Client: What surface of the target does this binder cover?

Consultant: The target is a DUF600 domain-containing protein. The 90-residue minibinder lies along an exposed strand, with a partly hydrophobic helix on one side and acidic loops and another helix on the other. Every structure and outcome here comes from computation, and none has been checked by experiment.

Client: The target sequence is: MKEFEERFSELQADMVSICMEYVENRADKVYVYASYEEDMISSSFFYFINNNYVECHKVNDALKNGEKRYDVSPERMFQVLQIISEDIERIEMLCKEYEKDMPTEMKLIYDTKSGKFKAEYEYDLIHTNDDIKTADDFADEWFEEVKNNNL

The starting binder is: MSIEEKAEKKLEKIYKKYKPYLELLIFQLFNYFHPPSFTKFKFDPDDPDFKKRVERFVKYLEKVFKKEGKSEEDLYEFLEEIEEELEKKK

Backbone model:
């Protein structure tokens, strides 16, 4: 049981770490959305940088004059998302190994200034039970919730 | 066969033969419509549930295409274009 929690946390830390690498450790907060429903994996990530909430492809919009631009190429974004997806698969395998329920949704927040990490979990099907919304729609709703409530 | 069933068979074939390239092309499509996210399904062609997983993913992709004003025919045509691109890499 102690071993499970440590390994689970290490995988989440890896997801956050690769997102921090994407912005060359120049972000105030990082947010990771992960969905796992019926073997479909969906993930996305966004940031709080210079008092702006920005999606990963728009991180340059948060820069002040003179700051080094981020590389936002689609290939680089894909590499980050592939690693996040692999970590989600490893979490599922870990949950199965320890006979723990796999979260259908994980919302990760890391504050780089304080070092504080927060995770919220759901275990019920979400996008599978919605006739219209995809996992991307629920990720967008979380982005707007974070932005509107300064989370 | 329905257009949905044709799409299922096409996606199944592509995944069995070209999985890594399909994921990249799907990523590029989703980032054109809705950056910045990535969706895939956990895939094992030897899994007895593989066909059911493909069917579920096609239904998910139909939801994505419908949101963009695209039809089931547009999804099938997209998969045909992907297959053609992948065949050129043989």
């Amino acid at each position: 049981m102690k071993e499970f929690e440590e390994r689970f946390s290490e995988l989440q830390a890896d997801m956050v770490s690769i997102c921090m690498e994407y912005v060359e450790n120049r972000a105030d907060k990082v947010y990771v959305y992960a969905s796992y429903e019926e073997d479909m994996i969906s993930s996305s990530f966004f940031y709080f940088i210079n008092n702006n909430y920005v999606e990963c492809h728009k991180v340059n919009d948060a820069l002040k004059n003179g700051e080094k631009r981020y590389d936002v190429s689609p290939e680089r974004m894909f590499q980050v998302l592939q690693i996040i997806s692999e970590d989600i698969e490893r979490i599922e395998m870990l949950c199965k190994e320890y006979e723990k329920d796999m979260p259908t949704e994980m919302k990760l927040i890391y504050d780089t200034k304080s070092g504080k990490f927060k995770a919220e979990y759901e275990y019920d099907l979400i996008h599978t039970n919605d006739d219209i919304k995809t996992a991307d729609d629920f990720a967008d709703e979380w982005f707007e919730e974070v932005k509107n409530n300064n989370l | 066969m329905s257009i949905e069933e044709k799409a299922e068979k096409k996606l199944e074939k592509i995944y069995k033969k070209y999985k890594p390239y399909l994921e990249l092309l799907i990523f590029q499509l989703f980032n054109y419509f809705h950056p910045p996210s990535f969706t895939k399904f956990k895939f094992d062609p030897d899994d007895p549930d593989f066909k059911k997983r493909v069917e579920r993913f096609v239904k998910y992709l139909e939801k994505v295409f419908k949101k963009e004003g695209k039809s089931e025919e547009d999804l099938y045509e997209f998969l045909e274009e992907i297959e053609e691109e992948l065949e050129k890499k043989k």

How do they fit together?

Consultant: Binder residues 38, 40 and 42 pair backbone to backbone with target S43, I41 and D39. The binder's first helix rests on target F78, while its second covers target M40 and the region from H127 to D137.

Client: What happens with F27Y, P35K and F38I together?

Consultant: That variant is predicted to bind better and becomes the current lead. In the first helix, Y27 stays on target F78 and trades P74 and L81 for a hydrogen bond to E75. Loop residue K35 forms a salt bridge with target D136. On the strand, I38 keeps the old contacts and adds target S42 and Q82. Isoleucine suits strands, but the credit can't be divided among the edits.

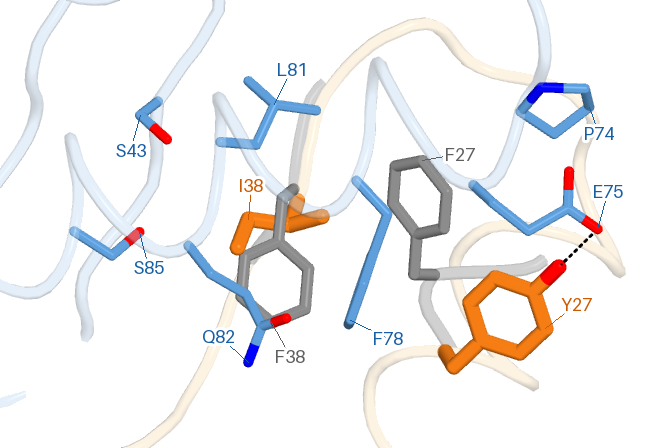
Binder edits F38I and F27Y near target S43, E75, F78 and L81, with old side chains gray, new ones orange and target residues blue. In every panel, a dashed line is a polar contact in that particular model; the discussion ignores those that don't recur across predictions.

Client: What about K42L, just past the binder's strand?

Consultant: It is expected to help, and it is carried forward. The lysine made a salt bridge with target E92 but also sat near the positive K96. Leucine keeps the backbone pairing and settles against target I41 and E89. Less repulsion and new packing plausibly outweigh the lost bridge.

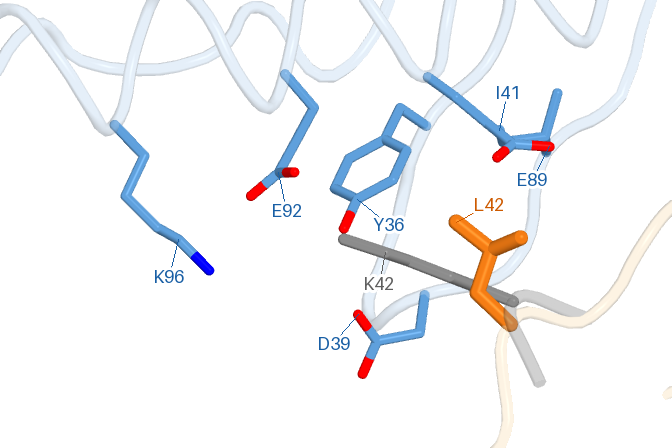
Binder edit K42L beside target I41, E89, E92 and K96.

Client: And S37F with Y60W?

Consultant: Predicted affinity is far lower, so neither is kept. Loop residue S37 hydrogen-bonded to target D136; phenylalanine instead presses against it and target S42 to S44. In the second helix, W60 loses tyrosine's contact with target H127 and its bond to the A135 backbone. Both edits swap a bonding hydroxyl for bulk, and either could be responsible.

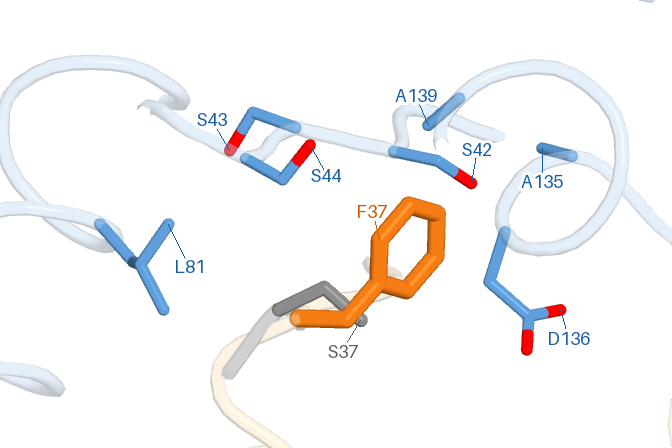
Binder edit S37F near target S42, S43, S44 and D136.

Client: How do I26V and Y27F fare in the first helix?

Consultant: Predicted binding is about the same, and the current lead stays. Both positions touch target F78 before and after, so this contact seems to tolerate a slightly smaller side chain and a missing hydroxyl.

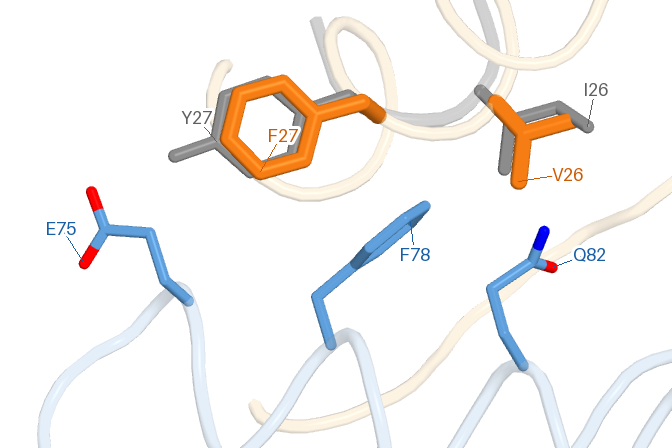
Binder edits I26V and Y27F with target E75, F78 and Q82.

Client: What about F30R and Y60L, one in each helix?

Consultant: They are expected to hurt badly and are dropped. R30 gains a salt bridge to target D136 but leaves the P74, F78 and L81 patch that phenylalanine covered. L60 retains only target T134, losing M40, H127 and the bond to A135. The new charge pairing apparently can't make up for thinner packing on both flanks.

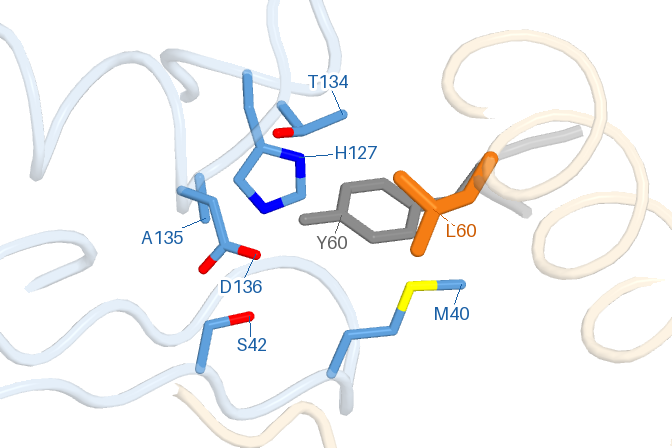
Binder edit Y60L among target M40, H127, T134 and A135.

Client: Suppose the edits are F41L and L42Q.

Consultant: Predicted affinity is higher, making this the current lead. Strand residue 41 shifts from target M40 to D39. Q42 keeps the backbone pairing and adds hydrogen bonds to target Y36 and E92. A neutral amide may suit this polar spot, bonding where leucine can't and avoiding lysine's repulsion, though L41 may also contribute.

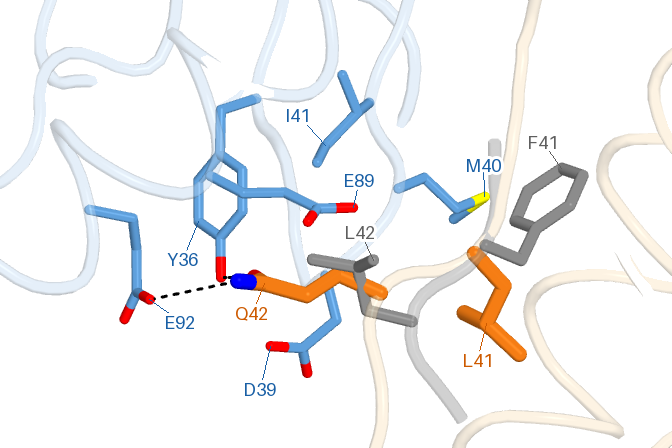
Binder edits L42Q and F41L near target Y36, D39, M40 and E92.

Client: What do N31T and I38G do?

Consultant: The variant is predicted to bind much worse and is set aside. Helix residue N31 only grazed target P74, and threonine makes no lasting contact. G38 still pairs with target S43 but has no side chain to lay against F78, L81 and Q82. That gap, along with glycine's flexibility, is the likelier cause.

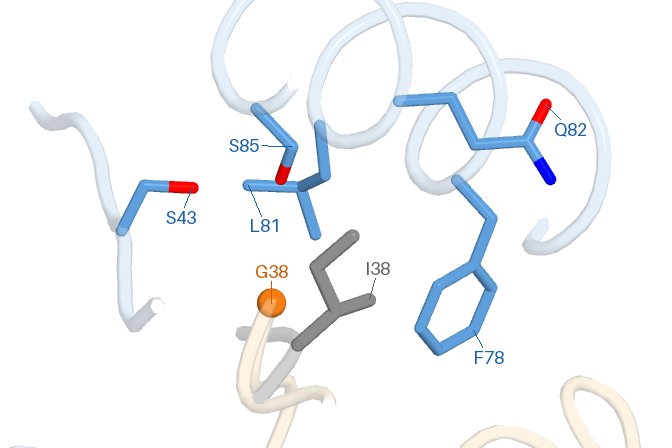
Binder edit I38G facing target S43, F78, L81 and Q82.

Client: And K40E with L41F, both on the strand?

Consultant: Predicted affinity falls steeply, so the current lead stands. K40 lay against target I41 and S85 and formed a salt bridge with E89. Glutamate loses that packing and puts a negative charge beside target E89. Binder residue 41 touches target D39 either way, which points toward the charge reversal.

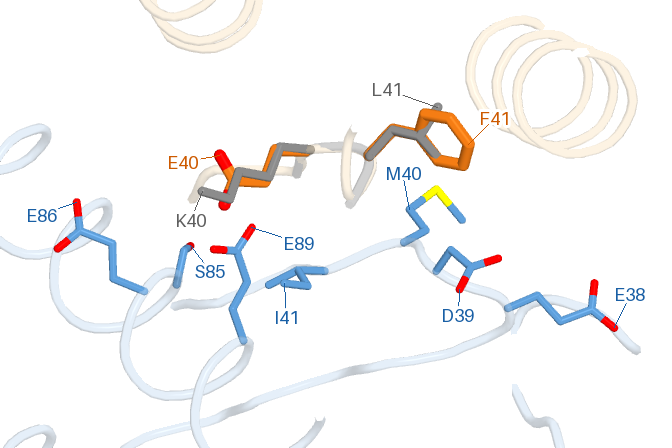
Binder edits K40E and L41F with target D39, I41, S85 and E89.

Client: How about Y27I and K40W?

Consultant: This pair is expected to hurt a great deal and isn't adopted. I27 loses the hydrogen bond to target E75 and hardly reaches F78. W40 contacts target Q82 and S85 and even hydrogen-bonds to E89, but carries no charge. The lost aromatic packing and the lost salt bridge may both matter.

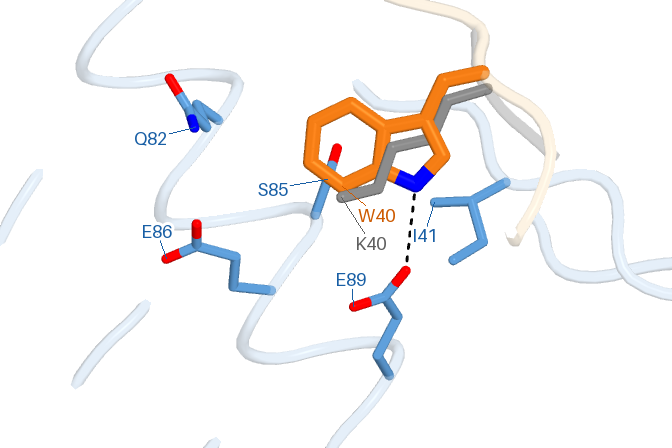
Binder edit K40W beside target Q82, S85 and E89.

Client: What comes of K35E, K40M and R56E?

Consultant: Predicted binding is worse, and none is retained. M40 preserves lysine's packing without the bridge to target E89. E35 sits near target D136, and in the second helix E56 turns a salt bridge with target E38 into a meeting of like charges. Added negative charge probably suits this acidic surface poorly.

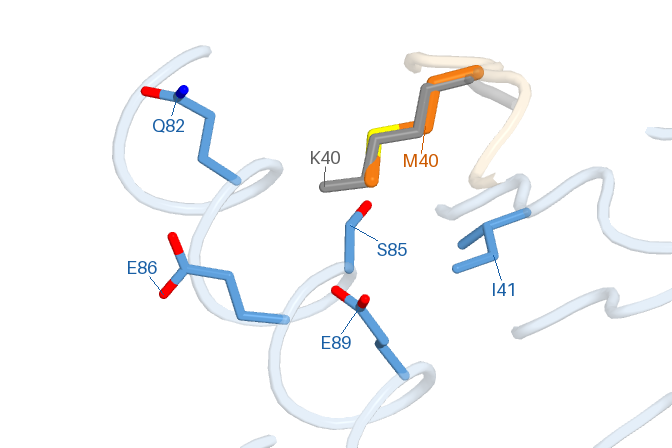
Binder edit K40M near target I41, S85 and E89.

Client: And I38S with K63Y?

Consultant: Predicted affinity is much lower, so both are discarded. Small, polar S38 keeps target L81 but loses F78 and Q82. In the second helix, K63 hydrogen-bonded to the target backbone at H127, D130 and K133; tyrosine gives that up and bonds to target D137. Either loss could explain the drop.

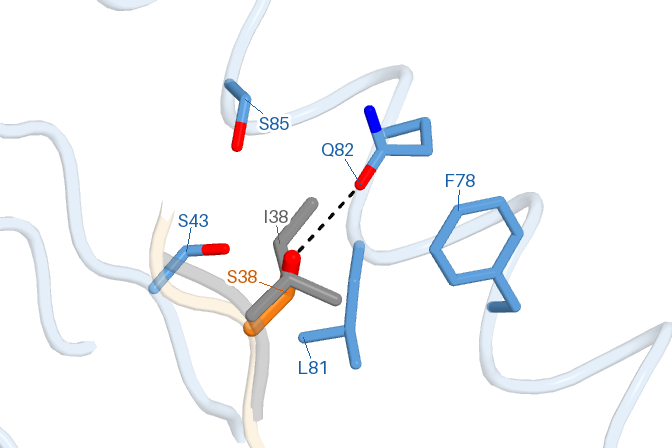
Binder edit I38S with target S43, F78, L81 and Q82.

Client: What about R56I and K63F in the second helix?

Consultant: They are expected to hurt, leaving the current lead in place. I56 loses the salt bridge to target E38. F63 lies along target D131 to T134, but its ring can't donate hydrogen bonds to that loop's backbone. Hydrophobic contact seems an inadequate substitute here.

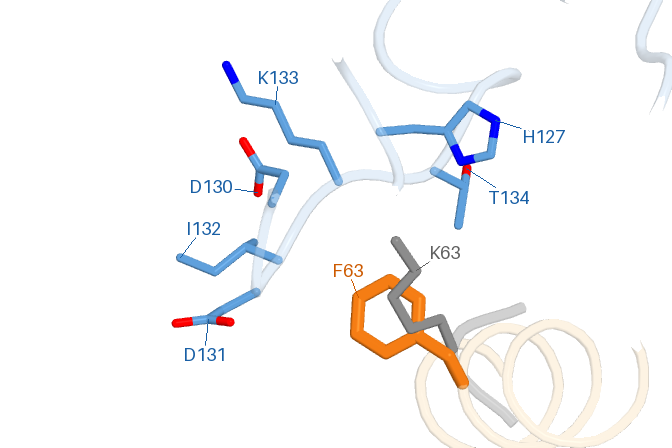
Binder edit K63F against target H127 and D130 to T134.

Client: What does K40V do alone?

Consultant: It is predicted to bind worse and is not kept. Valine maintains the backbone pairing with target I41 but loses the packing against I41 and S85 and the bridge to E89. This isolates the position: lysine's reach and charge appear more useful than valine's preference for strands.

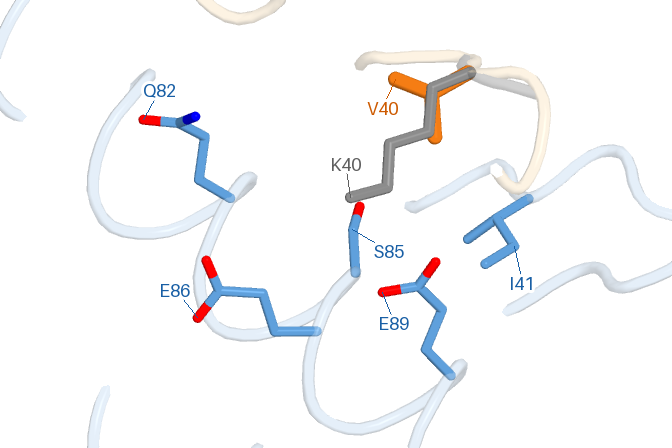
Binder edit K40V opposite target I41, S85 and E89.

Client: How do F30H and S37N turn out?

Consultant: Predicted affinity drops sharply, so the current lead is unchanged. H30 holds target F78 but loses P74 and L81. N37 still hydrogen-bonds to target D136, while nearby binder residues I38 and T39 lose contacts. The larger asparagine may disturb the strand, but these modest changes don't clearly explain so large a fall.

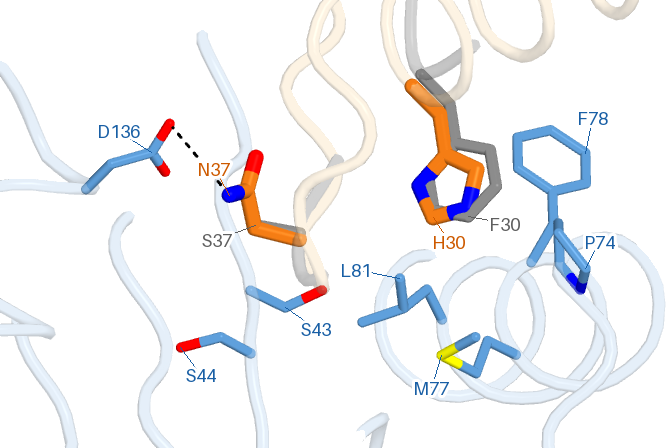
Binder edits S37N and F30H near target P74, F78, L81 and D136.

Client: What about Y27D, F30Y and S37D?

Consultant: That variant is predicted to bind far worse and is dropped. D27 loses hold of target E75 and F78, while Y30 keeps target P74 and F78 but not L81. D37 replaces a hydrogen bond to target D136 with likely repulsion. Binder K35 gains salt bridges, evidently too little to compensate.

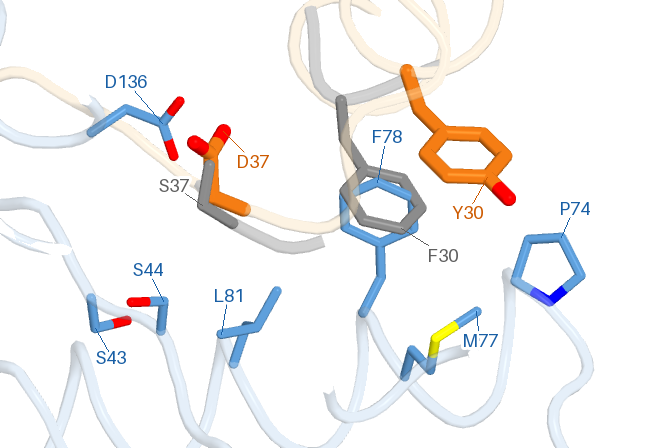
Binder edits F30Y and S37D with target P74, F78, L81 and D136.

Client: And F30M with R56H?

Consultant: Together they are expected to help, and both enter the current lead. M30 leaves the target's hydrophobic patch, and H56 gives up the bridge to target E38. Meanwhile binder L24 meets target F78, and Y27 rests on target P74 and bonds to its backbone. The first helix may sit more favorably, but other contacts with target F78 vanish, so the gain isn't well explained.

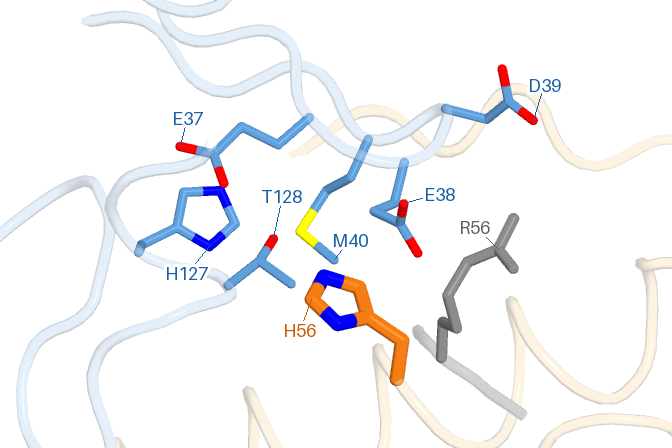
Binder edit R56H near target E38, M40 and T128.

Client: What happens with K40F, R53Y and H56Y?

Consultant: Predicted affinity is far lower, and none carries forward. F40 touches target I41 and S85 but can't bridge to E89. In the second helix, Y53 loses arginine's salt bridges to target E38 and D39. Y56 adds packing and a hydrogen bond to target T128, yet the lost charge pairs probably count for more.

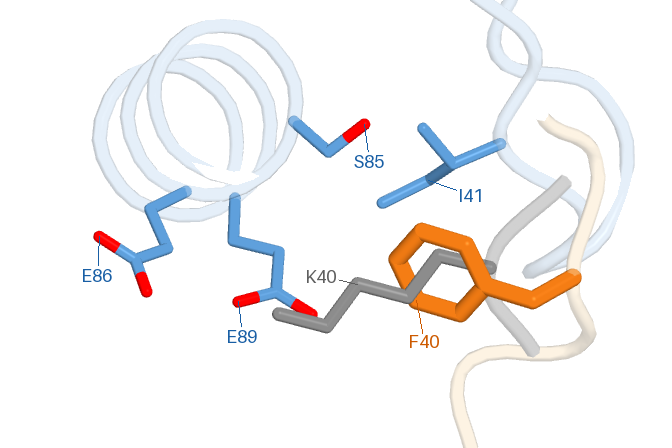
Binder edit K40F beside target I41, S85 and E89.

Client: How about V64E in the second helix?

Consultant: Predicted affinity is essentially unchanged, so valine stays. It scarcely reached target T134, whereas glutamate hydrogen-bonds to it. The new charge also lies near target D136, and the two effects may cancel.

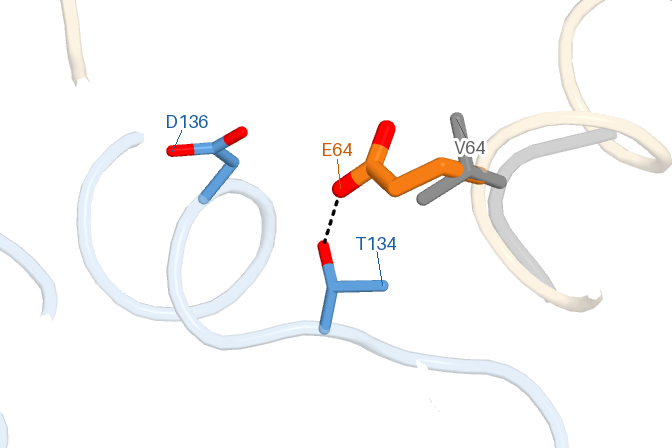
Binder edit V64E with target T134 and D136.

Client: Which design comes out best overall?

Consultant: The one carrying F27Y, F30M, P35K, F38I, F41L, K42Q and R56H. It is predicted to bind far better than the start, and its interface is modelled with confidence.

Its sequence is: MSIEEKAEKKLEKIYKKYKPYLELLIYQLMNYFHKPSITKLQFDPDDPDFKKRVEHFVKYLEKVFKKEGKSEEDLYEFLEEIEEELEKKK

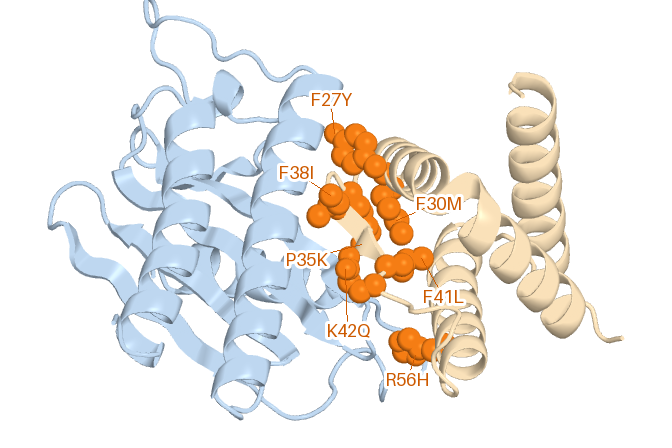
The whole final complex, with the target pale blue, the binder pale orange and side chains that differ from the start as orange spheres.

Client: So what does this target want from a binder?

Consultant: The predictions favor a strand paired with target D39, I41 and S43, with side chains matched to their surroundings. That means hydrophobic isoleucine at binder position 38, lysine at 40 reaching target E89, and a neutral residue such as glutamine at 42. The evidence is most direct at 40 and 42, where single edits change predicted affinity.

The other preferences are inferred from combined edits. On one flank, the predictions favor an aromatic ring at binder position 27 against target F78, while position 30 need not be aromatic. Elsewhere they favor small S37 bonding to target D136, K35 and R53 facing target acids, and Y60 and K63 donating hydrogen bonds to the target backbone. A salt bridge from binder position 56 appears dispensable.

They argue against acidic residues at binder positions 27, 35, 37, 40 and 56, against shrinking 38, and against trading well-placed salt bridges or hydrogen bonds at 37, 40, 53, 60 and 63 for bulk.